The target is a tetratricopeptide repeat protein from Actinomycetes, possibly just one domain of it.

Target sequence: MLLWPIRWRTPRAAIDLGDRLSSRGDLDGALRAFQRAMDSNDYHCRPGGAWWMANLLKRQGDRDAAQACYQRAIDSRHEAWAPRAATDLADMLIEQGHTAMACSYYQLAITYGDPANPDSIWARRAQERLDALLARPDD

Starting binder sequence: PSIEELKKALIATIILLPILLPILVILMKKLKKLEEELKAVEAAGDGDDNKKEAKKLRKKIKSTKIDTIMTIAHIYQAMNKIPELKEQIKEAQ

A model of the two together, with the target as the first chain:
């Protein structure tokens, strides 16, 4: 009778494992671990796993896959992960020249929080980025 | 992806726009109505029933704003995806 390790039995543990595997360069292992969190029934870890996977895919240069994973976190409507993912997706879209779509995602992040509240980190960052875009029109 | 898969994706994306646009109009009308209702409740006074109703309306307004912005973002996604799919189909021929 074999005893299975329980180190990644929970969705949170799967995210922690994915982060460690990514740091060691085991990118396939990291993606599988984040996918497990994304496939779970955990309200917090599902969108959290999606955000972690999106960041890894972005660093690998796979921006289409990264956008799909950010969108999964956004679609969850999770009060913490959706605004964070929306802000990160918007930043990536600016780099691609998709400014109008990026503005929509910045506005989404702002709507989840309050830019005047210092604890609303992603609403504040999104508002700063949106203000910068609107303050410098090229025509 | 095969040419047939690309063509199916293009048709689905094009069809999505006439679905999303009426939804956006409905959401904007709902948001305007909710904001008018909140303004009326706040103008009617500061009683406990008015404060509870205003809180419920603010929650509905936030949810409706999120729906509206996500619909706008999906419209932009579709608009960006159409030329990308057309180019991919052209390259596969």
């Amino acid at each position: 009778m074999l005893l299975w390790p329980i180190r990644w039995r929970t969705p949170r543990a799967a995210i922690d494992l994915g982060d460690r595997l990514s740091s060691r360069g085991d990118l396939d292992g990291a993606l599988r671990a984040f996918q497990r969190a994304m496939d779970s029934n955990d309200y917090h870890c599902r969108p959290g796993g999606a955000w972690w996977m999106a960041n890894l895919l972005k660093r690998q240069g796979d921006r289409d896959a990264a956008q799909a994973c950010y969108q999964r976190a956004i679609d969850s409507r999770h009060e913490a992960w959706a605004p964070r993912a929306a802000t990160d997706l918007a930043d990536m879209l600016i780099e691609q020249g998709h400014t109008a779509m990026a503005c929509s995602y910045y506005q989404l992040a702002i709507t989840y929080g309050d830019p005047a509240n210092p604890d609303s980190i992603w609403a504040r960052r999104a508002q700063e980025r949106l203000d910068a875009l609107l303050a410098r029109p090229d025509d | 992806p095969s040419i047939e898969e690309l063509k199916k994706a293009l048709i689905a994306t094009i069809i999505l726009l006439p679905i999303l646009l009426p939804i956006l109009v409905i959401l904007m009308k709902k948001l305007k109505k909710l904001e008018e209702e909140l303004k009326a409740v706040e103008a009617a006074g500061d009683g406990d029933d008015n404060k509870k109703e205003a809180k419920k309306l603010r929650k509905k307004i936030k949810s409706t704003k999120i729906d509206t912005i996500m619909t706008i973002a999906h419209i932009y996604q579709a608009m960006n995806k159409i030329p990308e799919l057309k180019e991919q189909i052209k390259e596969a021929q």

All structures and binding effects described here are computed predictions, and it would take experiments to confirm them.

## Design 1: Ile66 and Gln77

The starting binder, our first parent sequence, receives two edits in its second helix: p.Ile66Thr and p.Gln77Met. Ile66 packs against the target's Leu108, Thr111 and Tyr112, while Gln77 rests on the target's Met101.

The modelled interface deteriorates sharply, and the parent sequence stays. The model cannot place the binder with confidence, so there are no new contacts to read. A smaller, more polar threonine may suit the largely hydrophobic patch around position 66 poorly, but either edit could be responsible.

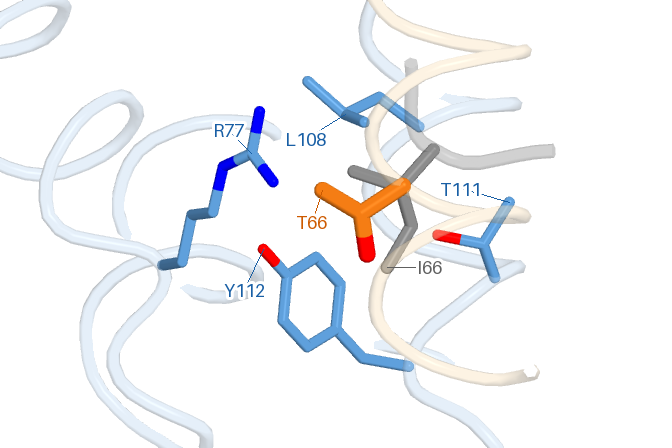
Close-up of p.Ile66Thr with the old side chain in gray, the new one in orange and the target's Arg77, Leu108, Thr111 and Tyr112 in blue. Dashes in these pictures mark polar contacts in a single prediction; only those that persist from model to model count as bonds in the text.

## Design 2: Ile69

The edit p.Ile69Ser changes a second-helix residue that lies against the target's Gln107 and Leu108.

This design comes out behind in the prediction and is dropped. Serine still reaches Leu108 but loses Gln107, probably because it is too short to cover the surface that isoleucine does.

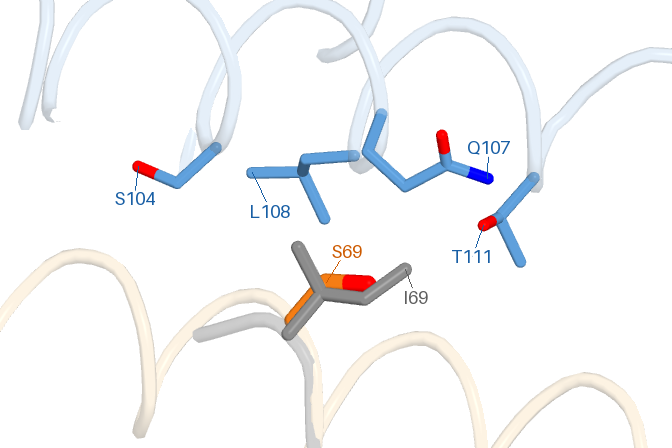
The edit p.Ile69Ser beside the target's Ser104, Gln107, Leu108 and Thr111.

## Design 3: Ile72

One helical turn along, the binder's Ile72 only grazes the target's Ser104. The edit p.Ile72Val shortens it by a carbon.

The change is predicted to be neutral and is not kept. Valine brushes Ser104 just as lightly, suggesting that the missing carbon contributes little.

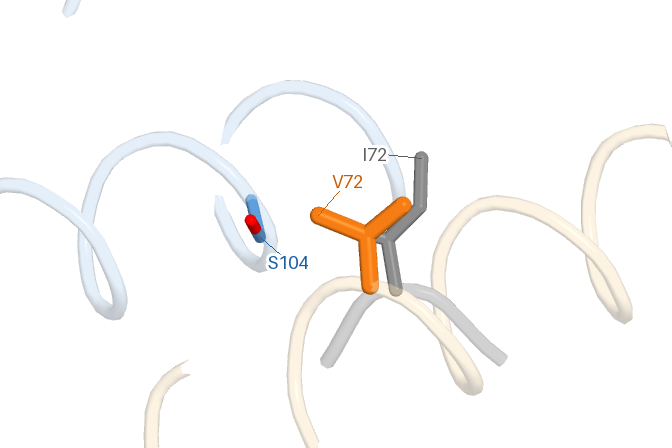
The edit p.Ile72Val with the target's Ser104.

## Design 4: Ser63 and Gln77

Here p.Ser63Trp is paired with p.Gln77Gly. The binder's Ser63 makes only glancing contact with the target's Arg77, a loop residue, and the binder's Gln77 lies on the target's Met101.

The modelled interface improves, and this becomes the parent sequence, with both edits carried forward. Trp63 packs against the target's Arg77 and Tyr112, while Gly77 all but lets go of Met101. Farther along, the binder's Glu84 gains a hydrogen bond to the target's His98. Tryptophan's broad ring is a natural partner for arginine and tyrosine, which makes it an appealing explanation, but neither edit is tested alone.

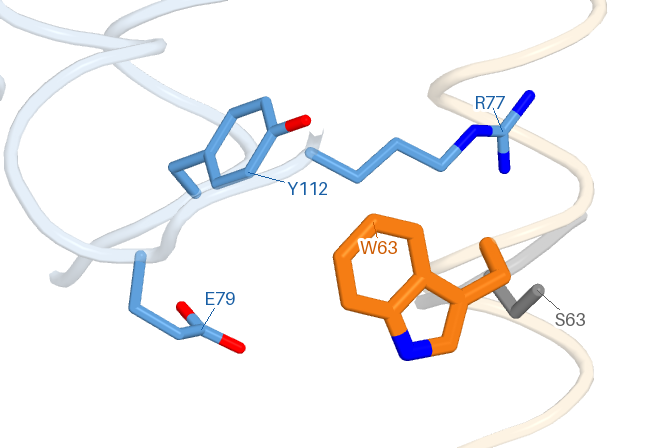
The edit p.Ser63Trp among the target's Arg77, Glu79 and Tyr112.

## Design 5: Glu4

The edit p.Glu4Ala removes a negative charge from the binder's first helix, at a position with no consistent target contact.

In the prediction, the design draws level with the parent sequence, which is retained. Alanine also stays clear of the target, so the interface presumably has little to gain or lose.

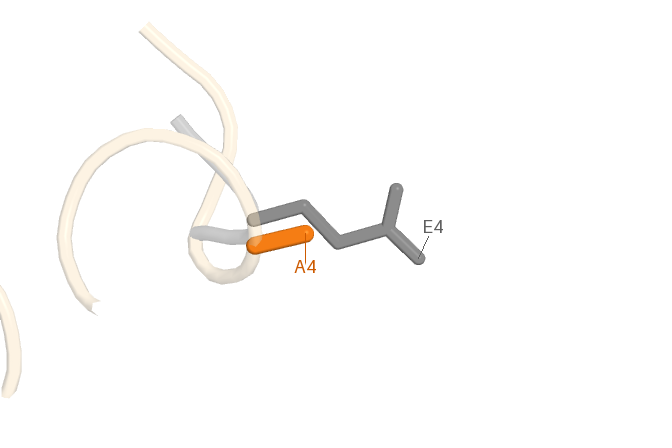
The edit p.Glu4Ala, with no target residue near enough to show.

## Design 6: Ile3 and Glu53

This design combines p.Ile3Leu in the first helix with p.Glu53Gln in the second. Neither original residue has a lasting contact with the target.

The modelled interaction is essentially unchanged, and neither edit is adopted. Both replacements are conservative and both remain off the interface, which probably explains the outcome.

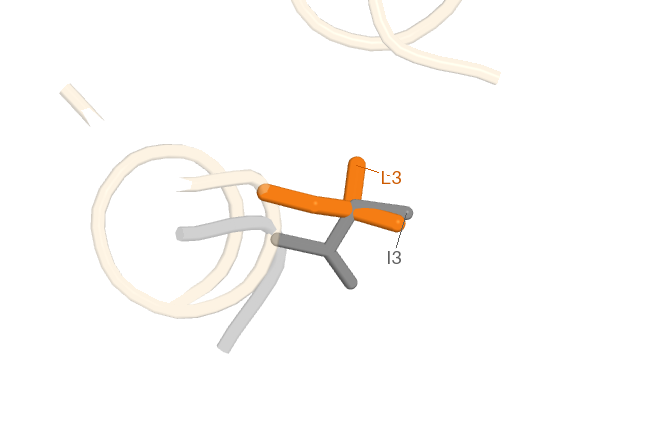
The edit p.Ile3Leu, too far from the target for any of its residues to appear.

## Design 7: Asn80

The binder's Asn80 sits against His98 in a target loop. The edit p.Asn80Phe replaces its small amide with an aromatic ring.

By the model, this design is less likely to bind, so Asn80 stays. Phe80 hardly meets His98, and the hydrogen bond from the binder's Glu84 to that histidine disappears. The binder's Met70 picks up contact with the target's Asp75, apparently without making up the loss. The His98 site seems to prefer compact, polar partners.

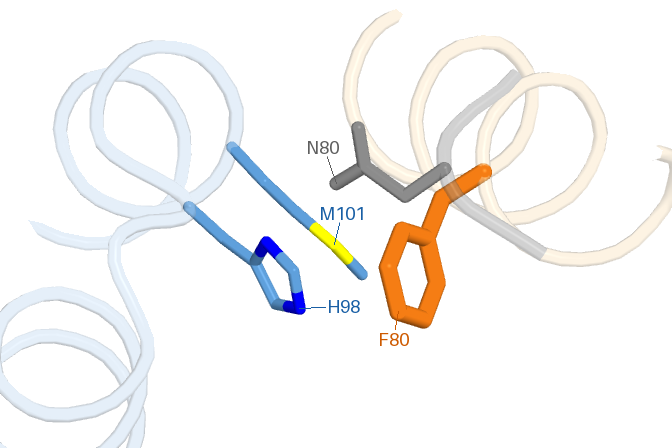
The edit p.Asn80Phe near the target's His98 and Met101.

## Design 8: Ile72

With p.Ile72Leu, the binder residue that skims the target's Ser104 keeps its size but branches at a different carbon.

The predicted effect is neutral, and the parent sequence stands. Leucine makes the same faint contact with Ser104. Together with the valine result, this suggests that the exact shape of an aliphatic side chain matters little here.

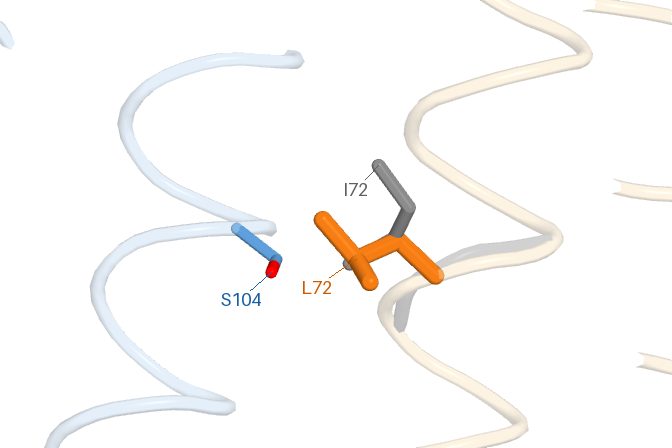
The edit p.Ile72Leu opposite the target's Ser104.

## Design 9: Ile66 and Ile69

The edits p.Ile66Pro and p.Ile69Pro fall about a turn apart in the second helix. Ile66 contacts the target's Leu108, Thr111 and Tyr112. In the current parent sequence, Ile69 contacts Ser104, Gln107 and Leu108.

The pair is predicted to be strongly deleterious and is discarded. Pro66 loses Thr111, Pro69 loses Ser104, and the binder's Lys62 and Trp63 both come away from Tyr112. There are gains too: the backbone of Trp63 hydrogen-bonds to the target's Arg77, and the binder's Ile72 settles onto Ser104. Proline lacks the backbone hydrogen that a helix needs for its regular bonding, so the pair probably distorts the binding helix, though their separate effects are unknown.

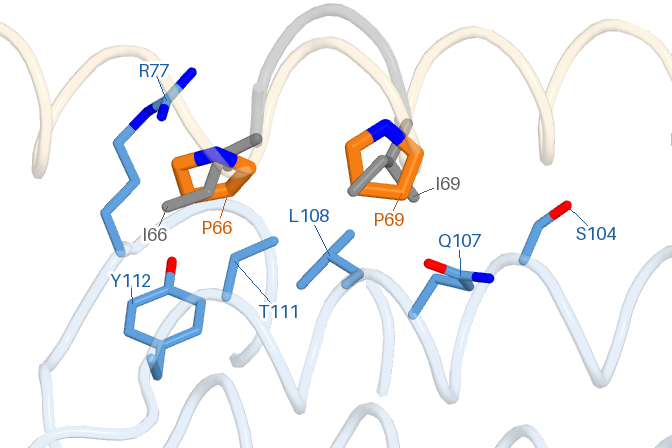
The edits p.Ile66Pro and p.Ile69Pro facing the target's Arg77, Ser104, Gln107, Leu108, Thr111 and Tyr112.

## Design 10: Met28

The edit p.Met28Lys introduces a positive charge into the first helix, where Met28 has no regular contact with the target.

The modelled interface holds steady, and the edit is left behind. Lysine finds no stable partner on the target either, which likely explains why so different a side chain goes unnoticed.

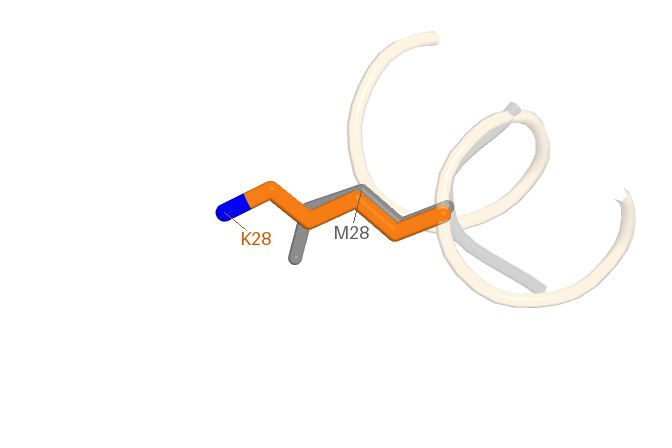
The edit p.Met28Lys, with no target residue in range.

## Design 11: Lys65 and Ile69

This design joins p.Lys65Ser to p.Ile69Met. The binder's Lys65 leans on the target's Thr111, and Ile69 covers Ser104, Gln107 and Leu108.

The modelled interaction gets weaker, so both edits are dropped. Ser65 scarcely reaches Thr111. Met69 keeps Gln107 and Leu108 but trades Ser104 for Thr111, and the binder's Lys62 loses its hydrogen bond to the backbone of the target's Tyr112. The cost could come from losing lysine's long carbon chain, from methionine's flexibility, or from both.

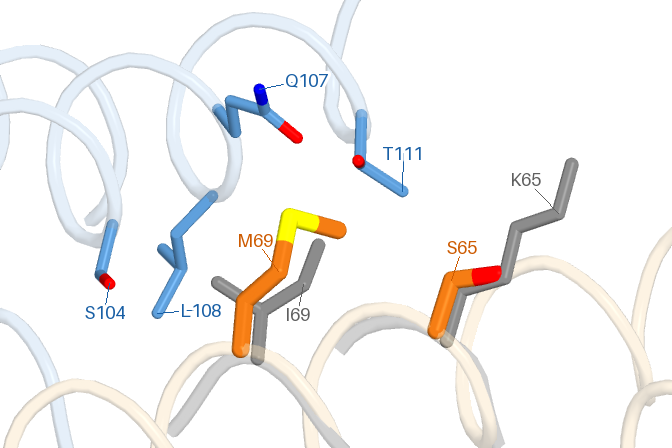
The edits p.Lys65Ser and p.Ile69Met alongside the target's Ser104, Gln107, Leu108 and Thr111.

## Design 12: Gly47

Gly47 lies in a binder loop and makes no persistent target contact. The edit p.Gly47Ser gives it a small polar side chain.

The design is about as likely to bind as the parent sequence, by the model, and is not taken forward. Serine stays off the target too, and the loop seems to tolerate it.

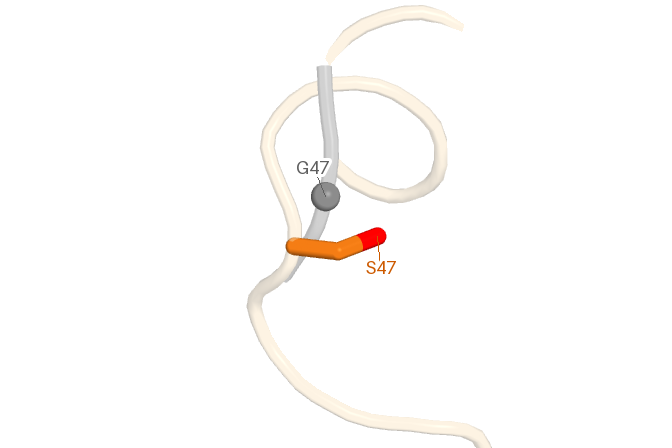
The loop edit p.Gly47Ser, with no target residue close enough to draw.

## Design 13: Ile66

The single edit p.Ile66Met puts a longer, unbranched hydrophobic side chain where the binder meets the target's Leu108, Thr111 and Tyr112.

It comes out far behind in the prediction, and Ile66 remains. Met66 touches the same target residues, but its neighbors shift. The binder's Lys62 gains Thr111 and loses its salt bridge to the target's Glu79, while the binder's Met70 exchanges the target's Ile74 for Tyr105. Being hydrophobic is apparently not enough here. Isoleucine's branched shape may seat the helix precisely, which would also fit the outcomes of the paired designs containing threonine or proline at this position.

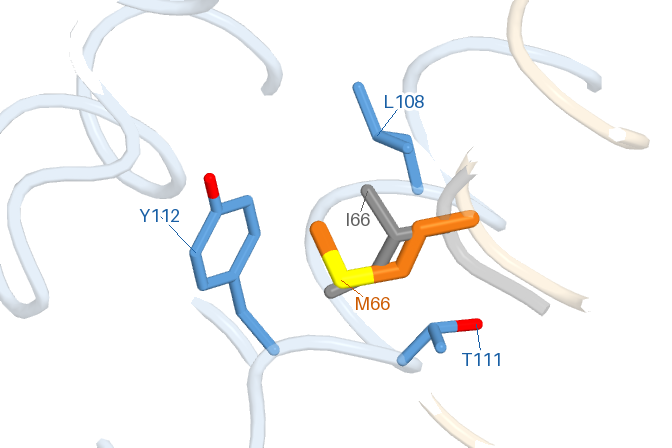
The edit p.Ile66Met against the target's Leu108, Thr111 and Tyr112.

## Design 14: Met70 and Glu84

Two second-helix edits alter the charge: p.Met70Asp and p.Glu84Arg. Met70 nestles against the target's Ile74 and Leu108, and Glu84 hydrogen-bonds to the target's His98.

The modelled interaction becomes much weaker, and the parent sequence is kept. Asp70 hydrogen-bonds to the target's Gln71 but sits close to the like charge of Asp75. Arg84 swaps His98 for a salt bridge with the target's Asp64, and the binder's Ile66 loses Leu108. Lost hydrophobic packing and charge repulsion plausibly outweigh the new polar contacts, although the blame cannot be divided between the edits.

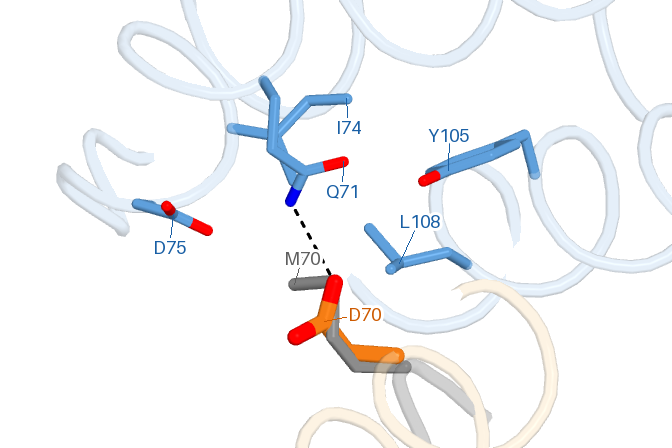
The edit p.Met70Asp amid the target's Gln71, Ile74, Asp75, Tyr105 and Leu108.

## Design 15: Ile69

The edit p.Ile69Phe places an aromatic ring at the binder position that contacts the target's Ser104, Gln107 and Leu108.

This is predicted to be beneficial, and the design becomes the parent sequence. Phe69 lies on Gln107 and Leu108, while the binder's Ile72 now packs properly against Ser104. The hydrogen bond from the binder's Lys62 to the backbone of the target's Tyr112 is lost, so it appears dispensable. A broad, rigid ring may cover this patch better than isoleucine, tiny serine or flexible methionine, though methionine is seen only alongside another edit.

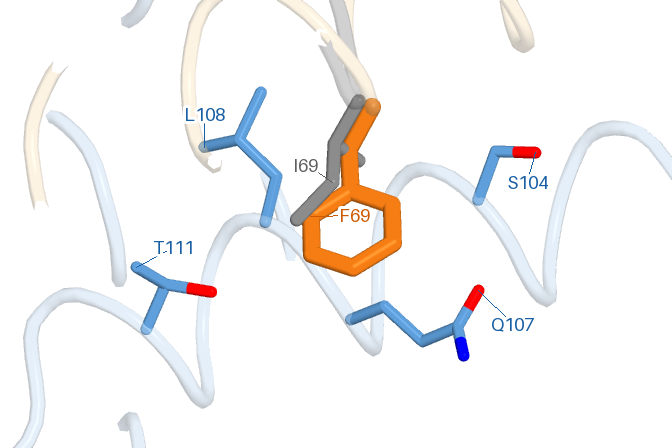
The edit p.Ile69Phe over the target's Ser104, Gln107, Leu108 and Thr111.

## Design 16: Asp67

The binder's Asp67 forms a salt bridge with the target's Arg77. The edit p.Asp67Ile substitutes an uncharged, hydrophobic side chain.

By the model, the design is far less likely to bind, and Asp67 is retained. No reliable binding arrangement emerges. Isoleucine cannot pair with arginine's positive charge, which suggests that the salt bridge helps anchor the binder.

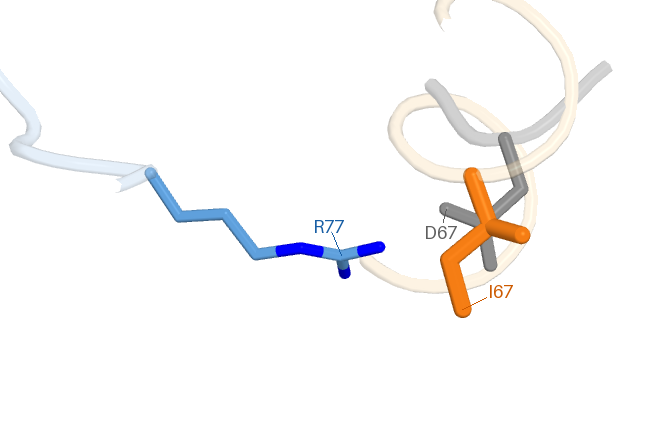
The edit p.Asp67Ile near the target's Arg77, with the variant overlaid on the parent sequence's pose.

## Design 17: Trp63 and Ile72

Here p.Trp63Arg accompanies p.Ile72Asp. The binder's Trp63 rests against the target's Arg77 and Tyr112, and Ile72 against the target's Ser104.

The modelled interface deteriorates severely, so neither edit survives. The binder's position is too uncertain to assign contacts. Arg63 would bring a positive charge near the target's Arg77, and Asp72 would put a negative one where an aliphatic side chain packs. Either could be costly.

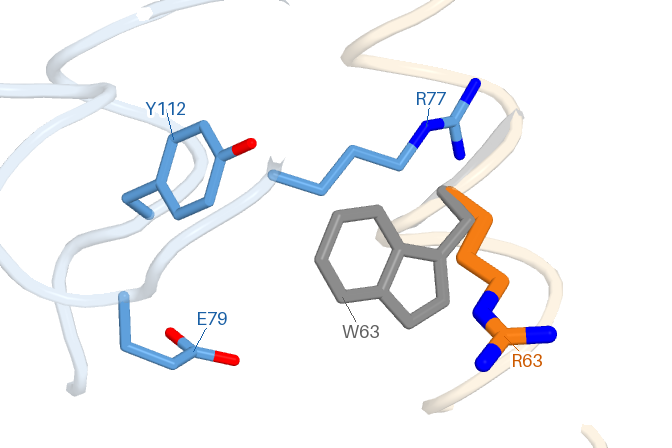
The edit p.Trp63Arg by the target's Arg77, Glu79 and Tyr112, with the variant overlaid on the parent sequence's pose.

## What the target wants

The best design overall is design 15, which carries p.Ser63Trp, p.Gln77Gly and p.Ile69Phe. It comes out far ahead of the starting binder in the prediction, with a confidently modelled interface.

Final binder sequence: PSIEELKKALIATIILLPILLPILVILMKKLKKLEEELKAVEAAGDGDDNKKEAKKLRKKIKWTKIDTFMTIAHIYGAMNKIPELKEQIKEAQ

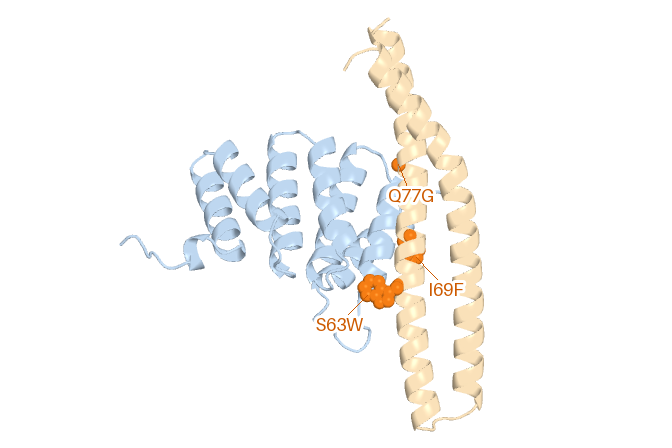
The final complex, with the target in pale blue, the binder in pale orange and side chains that differ from the start as orange spheres.

The predictions favor a binder whose second helix lays a hydrophobic face over the target's Leu108 and its neighbors. At the center, they favor branched isoleucine at binder position 66 and an aromatic ring at 69, with Met70 against the target's Ile74 and Leu108. Position 72 accepts isoleucine, valine or leucine. The binder's Lys65, Ala73 and Tyr76 extend the packing to the target's Thr111, Tyr105, and Ala100 and Met101 respectively, though none is tested alone.

Around that face, the model favors matched polar partners. At one end, the binder's acidic Asp67 pairs with the target's Arg77, and the binder's basic Lys62 with Glu79. Trp63 adds aromatic packing on the target's Arg77 and Tyr112, though its predicted benefit is not separated from that of Gly77. At the other end, the binder's Asn80 and Glu84 hydrogen-bond to the target's His98. The edits tried in the first helix and the loop make little predicted difference.

The predictions argue against removing the charge at binder position 67, reshaping 66, shrinking 69 to serine or putting phenylalanine at 80. On the less direct evidence of paired edits, they also disfavor prolines in the binding helix and like charges beside the target's Asp75 or Arg77.